User: The target is a DUF4406 domain-containing protein: MKLVYVAHPYGGDEKNAQAVKQIIEDLTEGSHPLLANHTIIAMHTPDGIPSIELLQAVYVSPIHQQGFMYEGTPYLAGLQKCLELLRRCDVLLLCGDWQNSKGCLAEFGFAMARKMPIVFENINNYYELI

The starting binder is a nanobody, numbered sequentially along its chain: QVQLQESGGGLVQTGGSLRLSCKASGRPISDYVFAWSRQAPGKQREFVASIRGSDGKTYYSGSVKGRFTVSRDNAKETVYLQMNDLKPEDSAVYYCAAFLLREGDDNVSVESYWGRGTQVTVSS

This is the structural model for those sequences.
């Protein structure tokens, strides 16, 4: 069973927490577009990831784990806890407008350095990078 | 505390070329993952390209693929963005980010370095 880390911009905005909840519900229910094919295209995984592995994954949402403490947590301390979660996960799932989030960019940098599997929630982000 | 320094921006005509530089002092560039992004007035930031310093693997957005090249110079501790066949829509402030992964037995962190940007203006 895979642990999938959900990276999404937060900024203390409840709309972002709701967006992540919806993404996880759609993946768990099998309705998310990522699951349209048997194999999911991913960075650092030449053969892709079987879609059944995301359907059956355990999702880790740092927004829901720690987001309620956002206003009381210095940025670097919060990021370090997120990275501790991320390093224990099998896959980084990049969601939303991650390119405009310093936190998401740091998580991307981590996964790039570790050659960790990276899935883009919007498949067009993958095709635009490769 | 180290800050990234971008340079090489300027005014250029359509079809022209520029080379941007991103320097991170004090460590070999092989220790970093670099990312270039850009932002035009009134638009959201757009990912442009990245390079993994450890093995030189590069990634490009579709809007710049085939026209832009990321490269590195270890001796100068600098990453470059060579921009060819420039178009007016490439006009933006270009930002460099560098990420240093730190792993210990008990801890993990990413040191993030952010540039202040360099302006690229492409005239018709």
């Amino acid at each position: 069973m895979k642990l999938v880390y959900v990276a999404h911009p937060y900024g203390g905005d409840e709309k972002n927490a709701q967006a992540v909840k919806q993404i996880i519900e759609d993946l768990t229910e099998g309705s998310h577009p990522l699951l349209a094919n048997h194999t999911i295209i991913a960075m650092h995984t030449p053969d892709g990831i079987p879609s059944i592995e995301l359907l059956q994954a355990v999702y880790v949402s740092p927004i829901h784990q720690q987001g309620f403490m956002y206003e009381g947590t210095p940025y670097l301390a919060g990021l370090q806890k997120c990275l501790e979660l991320l390093r224990r996960c099998d896959v980084l799932l990049l969601c939303g407008d991650w390119q405009n989030s310093k936190g998401c960019l740091a998580e991307f940098g981590f996964a790039m350095a570790r050659k960790m599997p990276i899935v883009f929630e919007n498949i067009n982000n993958y095709y635009e990078l490769i | 505390q180290v800050q990234l320094q971008e340079s090489g921006g300027g005014l250029v005509q359509t079809g022209g070329s520029l080379r941007l530089s991103c320097k991170a002092s004090g460590r070999p560039i092989s220790d970093y993952v670099f990312a270039w992004s850009r932002q035009a007035p009134g638009k959201q930031r757009e990912f442009v390209a990245s390079i993994r310093g450890s093995d030189g693997k590069t990634y490009y957005s579709g809007s710049v693929k085939g026209r832009f090249t990321v490269s590195r110079d270890n001796a100068k501790e600098t990453v470059y963005l060579q921009m060819n066949d420039l178009k007016p829509e490439d006009s933006a402030v270009y930002y460099c980010a560098a990420f240093l992964l730190r792993e210990g037995d008990d801890n993990v962190s990413v040191e993030s370095y952010w540039g202040r940007g360099t302006q690229v203006t492409v005239s018709s």

Where do they meet?

Model: Every structure and outcome here is a computer prediction, not a measurement. The nanobody covers a mostly helical site, with CDR3 against target L83, L105, F110 and A113, CDR1 and CDR2 around target M112, and the framework beside target Q99 and N100.

User: What do the binder substitutions L101F, N107T and S112D do?

Model: This mutant scores above the start and becomes the baseline. Like leucine, F101 rests on target F110 and A113, but it trades target R114 for L83 and G109, plausibly filling that nonpolar patch better. T107 gains a hydrogen bond to target E84, while D112 only grazes the surface. None can be credited alone.

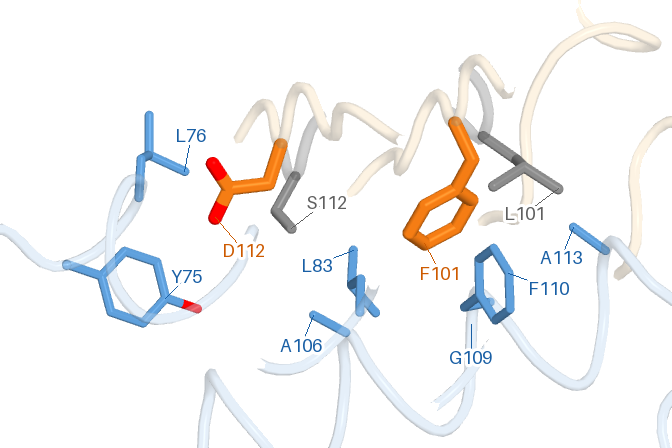
L101F and S112D near target Y75, L83 and F110, with old side chains gray, new ones orange and target residues blue. The close-ups each come from a single predicted structure, whose polar contacts are dashed; the discussion ignores those that don't recur across predictions.

User: What about D55E, Y59T and F101G?

Model: Predicted binding is far weaker, and the nanobody cannot be placed reliably. In the baseline, D55 pairs with target K115, and Y59 lies against target W98 and F108. Removing the rings at both 59 and 101 probably costs much hydrophobic packing.

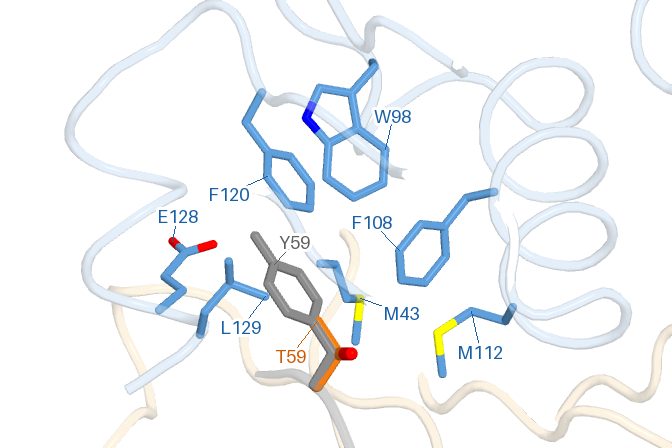
Y59T laid onto the baseline pose, near target W98, F108 and E128.

User: And F101L, E103D and V108A?

Model: The mutant scores far below the baseline, with no trustworthy pose. Baseline E103 forms salt bridges with target R87 and R114, while F101 and V108 share target L83 and F110. Shrinking all three may leave this patch poorly covered.

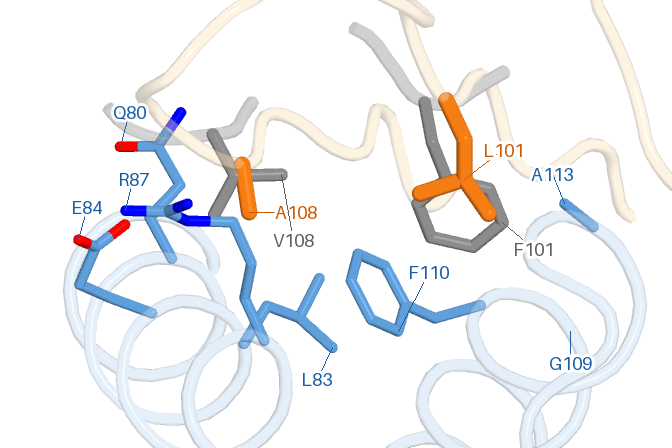
V108A and F101L beside target L83, R87 and F110.

User: How does R52F fare alone?

Model: It is predicted to weaken binding greatly. In CDR2, R52 hydrogen-bonds to target H44 and the backbone of target M112. Phenylalanine touches target F108, G109 and M112 but can make neither bond, and binder V33 loses packing too. The polar contacts appear to matter more than an added ring.

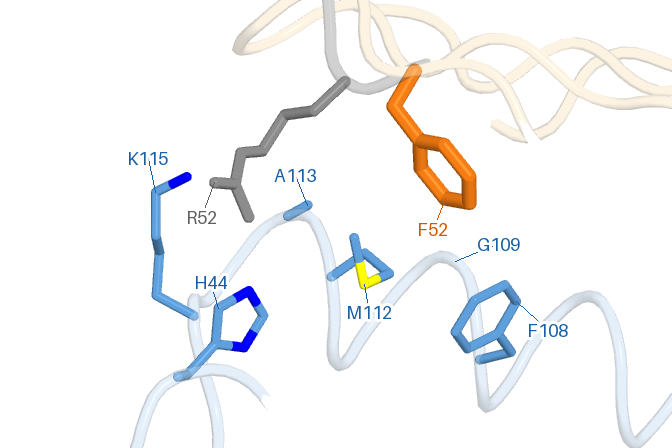
R52F among target H44, F108 and M112.

User: What happens with K57A, T58L and G104T?

Model: Predicted affinity is higher, so all three carry forward. A57 gives up lysine's contact with target M43, L58 only brushes target I130, and T104 gains a backbone hydrogen bond with target R87. Framework Q44 and R45 also regain contact with target N100, so the source of the gain is uncertain.

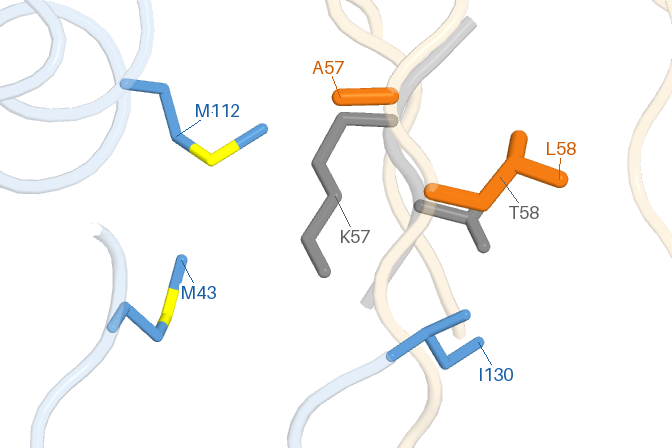
K57A and T58L near target M43, M112 and I130.

User: What does D106H do?

Model: Predicted binding is about the same, and D106 stays. Either side chain merely skims target E84 and R87, which may be why losing the negative charge matters little.

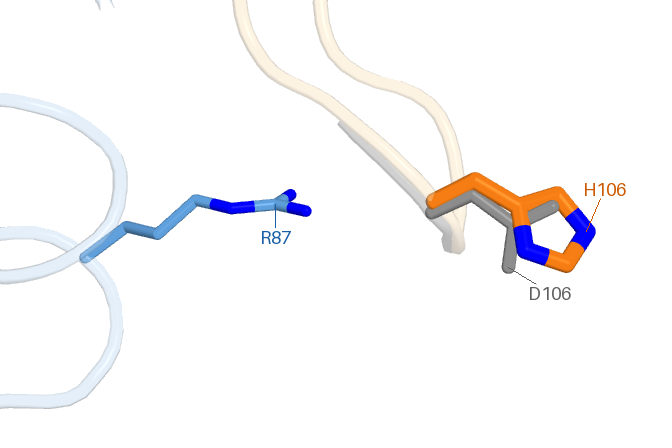
D106H beside target R87.

User: And D112R?

Model: This is predicted to destabilize the complex severely, leaving no reliable pose. Binder D112 hardly touches target Y75 and L76, so its contacts do not explain the drop. A long, positive side chain might crowd the site or repel nearby target K102.

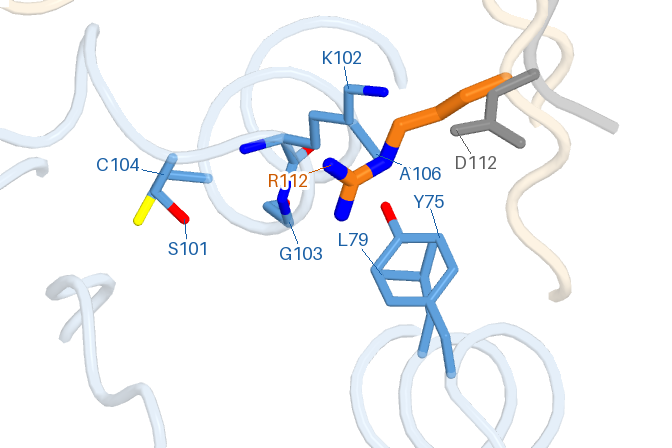
D112R laid onto the baseline pose, near target Y75, L79 and K102.

User: How about F101L, T107N and V108P?

Model: The mutant scores below the baseline. L101 loses the ring's contacts with target L83 and G109, while N107 keeps a hydrogen bond to target Q80. P108 still packs but loses valine's backbone hydrogen bonds to target Q80 and E84, consistent with proline lacking a backbone NH. Either loss could contribute.

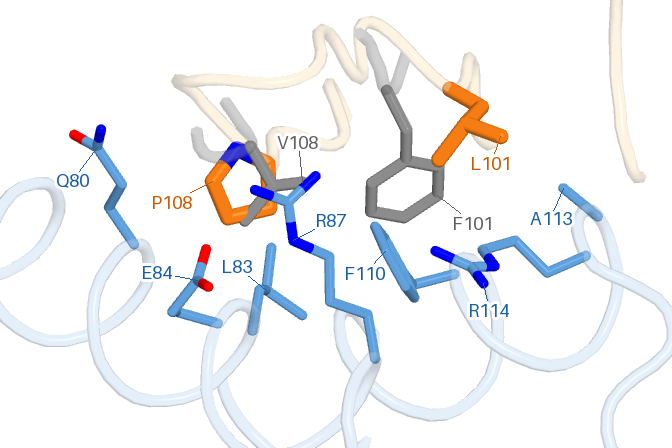
V108P and F101L near target Q80, L83, E84 and F110.

User: What about F101W by itself?

Model: Predicted affinity is much lower. Tryptophan keeps target G109, F110 and A113 but loses L83, and the framework loses backbone hydrogen bonds to target Q99 and N100. The larger ring may fit poorly enough to disturb distant contacts.

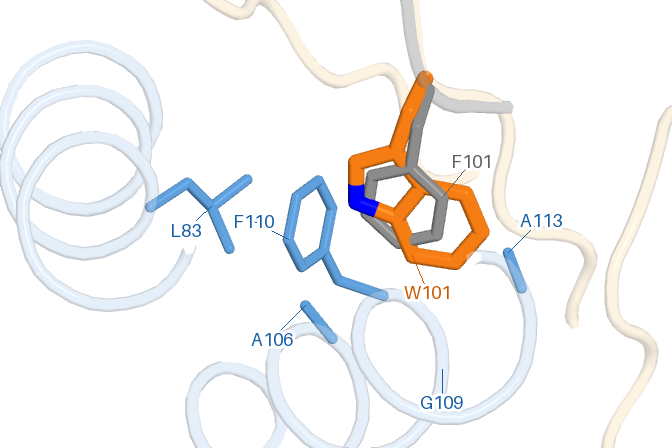
F101W among target L83, G109, F110 and A113.

User: And A57I, V108L and D112M?

Model: Together they are predicted to weaken binding sharply. I57 just reaches target M112, and the new methionine lies against target Y75 and L79. However, L108 loses the backbone hydrogen bonds to target Q80 and E84. That loss or the removal of aspartate may outweigh the added packing.

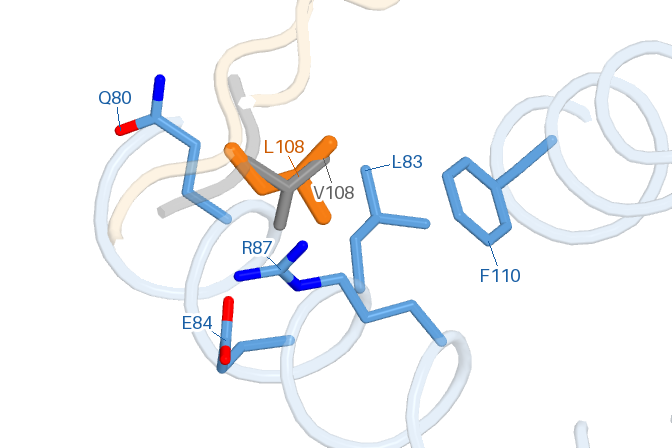
V108L beside target Q80, L83, E84 and F110.

User: What do V33D, T107N and D112P give?

Model: This mutant scores far below the baseline, and its pose shifts. In CDR1, V33 sits on target G109, M112 and A113, whereas D33 scarcely meets them, probably because burying a charge there is costly. N107 loses the bond to target Q80, and P112 meets target L105. Their separate effects are unknown.

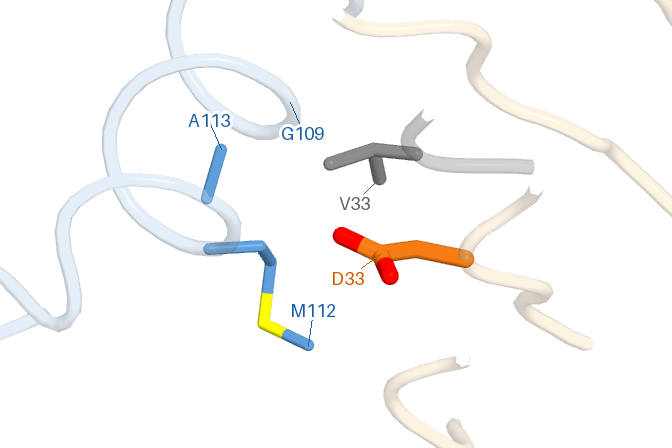
V33D facing target G109, M112 and A113.

User: How does Y59I fare?

Model: It is predicted to stabilize the complex and joins the baseline. Isoleucine gives up tyrosine's hydrogen bond to target H44 and contact with L129, keeps target M43 and M112, and adds F108 and E128. Binder A35, F47 and S50 gain packing on target L105, Y126 and F108, respectively. A compact hydrophobic side chain seems to let this face settle closer.

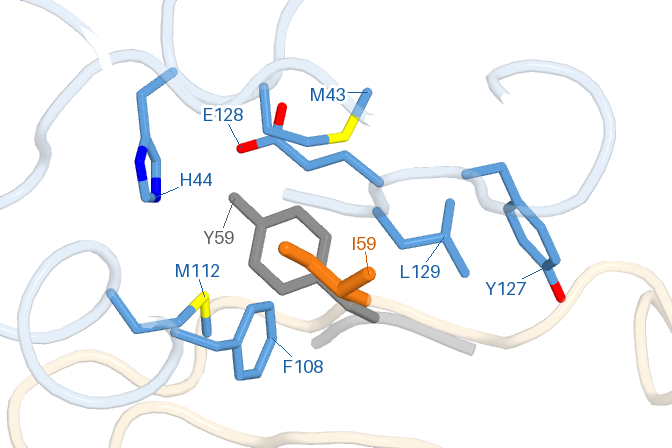
Y59I among target M43, H44, F108 and M112.

User: What about L58G, I59D and V108E?

Model: Predicted binding is far weaker, with no dependable pose. Baseline L58 now packs against target L129 and pairs with its backbone, which flexible glycine may do poorly. The other substitutions put charges where I59 and V108 cover largely nonpolar surface, another likely cost.

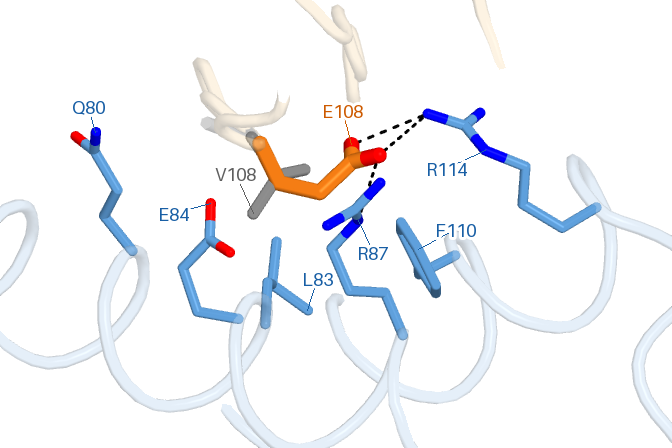
V108E near target L83, E84, R87 and F110.

User: And A35V, E103D and T104I?

Model: The mutant scores about level with the baseline, which stays. Position 35 switches from target L105 to F108. The shorter D103 keeps only the salt bridge to target R114, and I104 lets go of target R87. A new backbone hydrogen bond between binder D106 and that arginine may partly compensate.

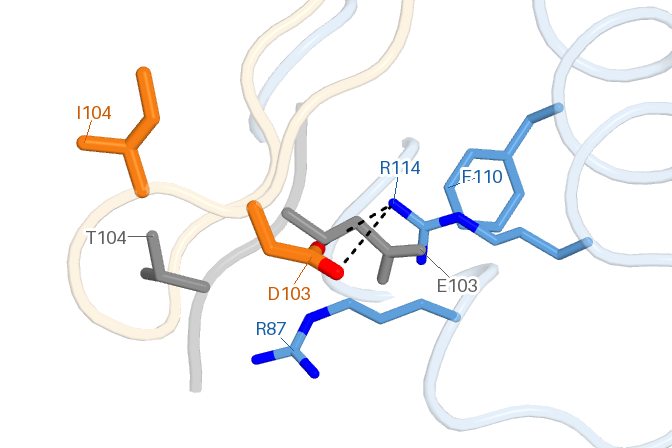
E103D and T104I near target R87, F110 and R114.

User: What does S109R do?

Model: Predicted affinity is essentially unchanged, so S109 remains. Serine makes no lasting contact, and arginine only brushes target Q80. Binder T107 and V108 lose their hydrogen bonds to that glutamine, suggesting these bonds are dispensable.

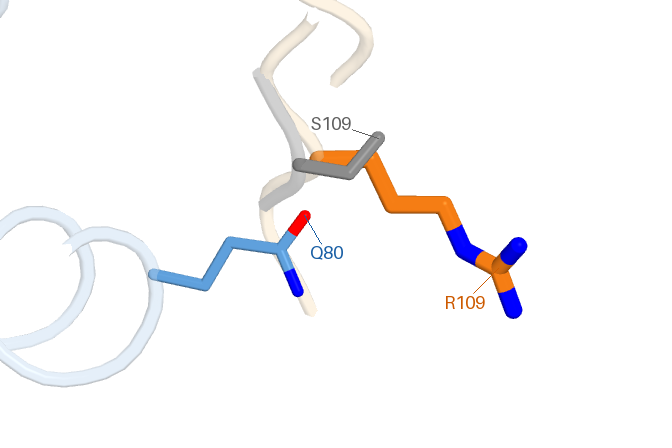
S109R beside target Q80.

User: How about L58T, I59Y and V108P?

Model: They are predicted to destabilize the complex greatly. T58 loses the backbone pairing with target L129. Y59 regains target H44 but leaves F108, undoing a substitution that helps on its own. P108 keeps a backbone bond with target Q80 but loses the one with E84, along with packing on target F110. All three may contribute.

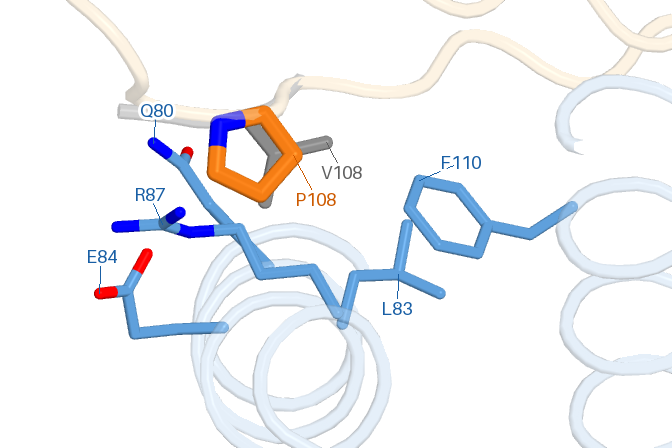
V108P near target Q80, E84 and F110.

User: And D105N?

Model: It scores about the same as the baseline and is not kept. Both residues hydrogen-bond to target R87 through the backbone, so the side-chain charge appears unimportant.

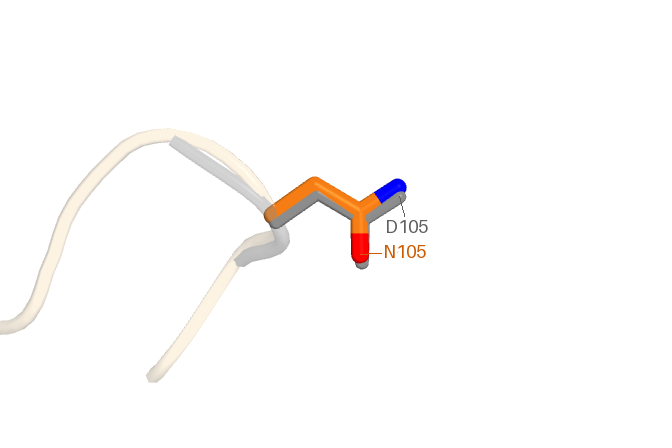
D105N, with no target residue close enough to be drawn.

User: Which design is best overall?

Model: The best carries K57A, T58L, Y59I, L101F, G104T, N107T and S112D. It scores far above the start, with a confidently predicted interface.

Its sequence is: QVQLQESGGGLVQTGGSLRLSCKASGRPISDYVFAWSRQAPGKQREFVASIRGSDGALIYSGSVKGRFTVSRDNAKETVYLQMNDLKPEDSAVYYCAAFLFRETDDTVSVEDYWGRGTQVTVSS

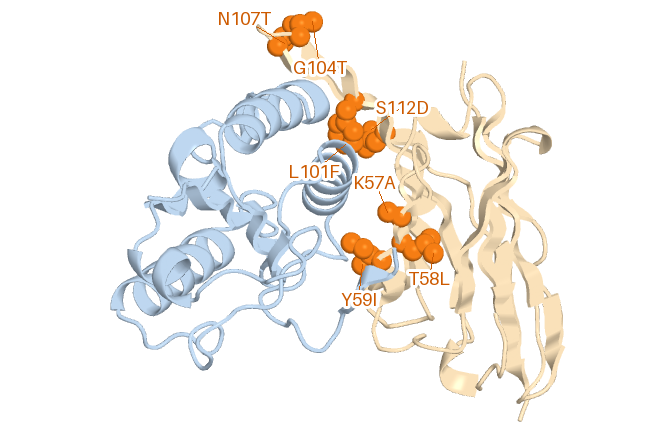
The final complex, with the target pale blue, the binder pale orange and side chains that differ from the start as orange spheres.

User: What does this target want from a binder?

Model: The predictions favor closely fitted hydrophobic side chains: F101 and V108 over target L83 and F110, V33 against target M112 and A113, and I59 beside target M43 and F108. Single substitutions support phenylalanine over tryptophan at 101 and isoleucine over tyrosine at 59. The case for both valines rests on combined mutants.

Around that core, they favor R52 bonding to target H44 and M112, and D112, which bonds to target Y75 in the final model. That model also has acidic side chains at 55 and 103 facing the target's basic residues, and backbone pairing from L58, Y60 and G62 to target L129, Y127 and N125.

Binder positions 105, 106 and 109 tolerate the substitutions tried. The predictions argue against phenylalanine at 52, tryptophan at 101 and arginine at 112, and, less directly, against shrinking F101, replacing V108 or placing an acidic side chain at 33 or 59.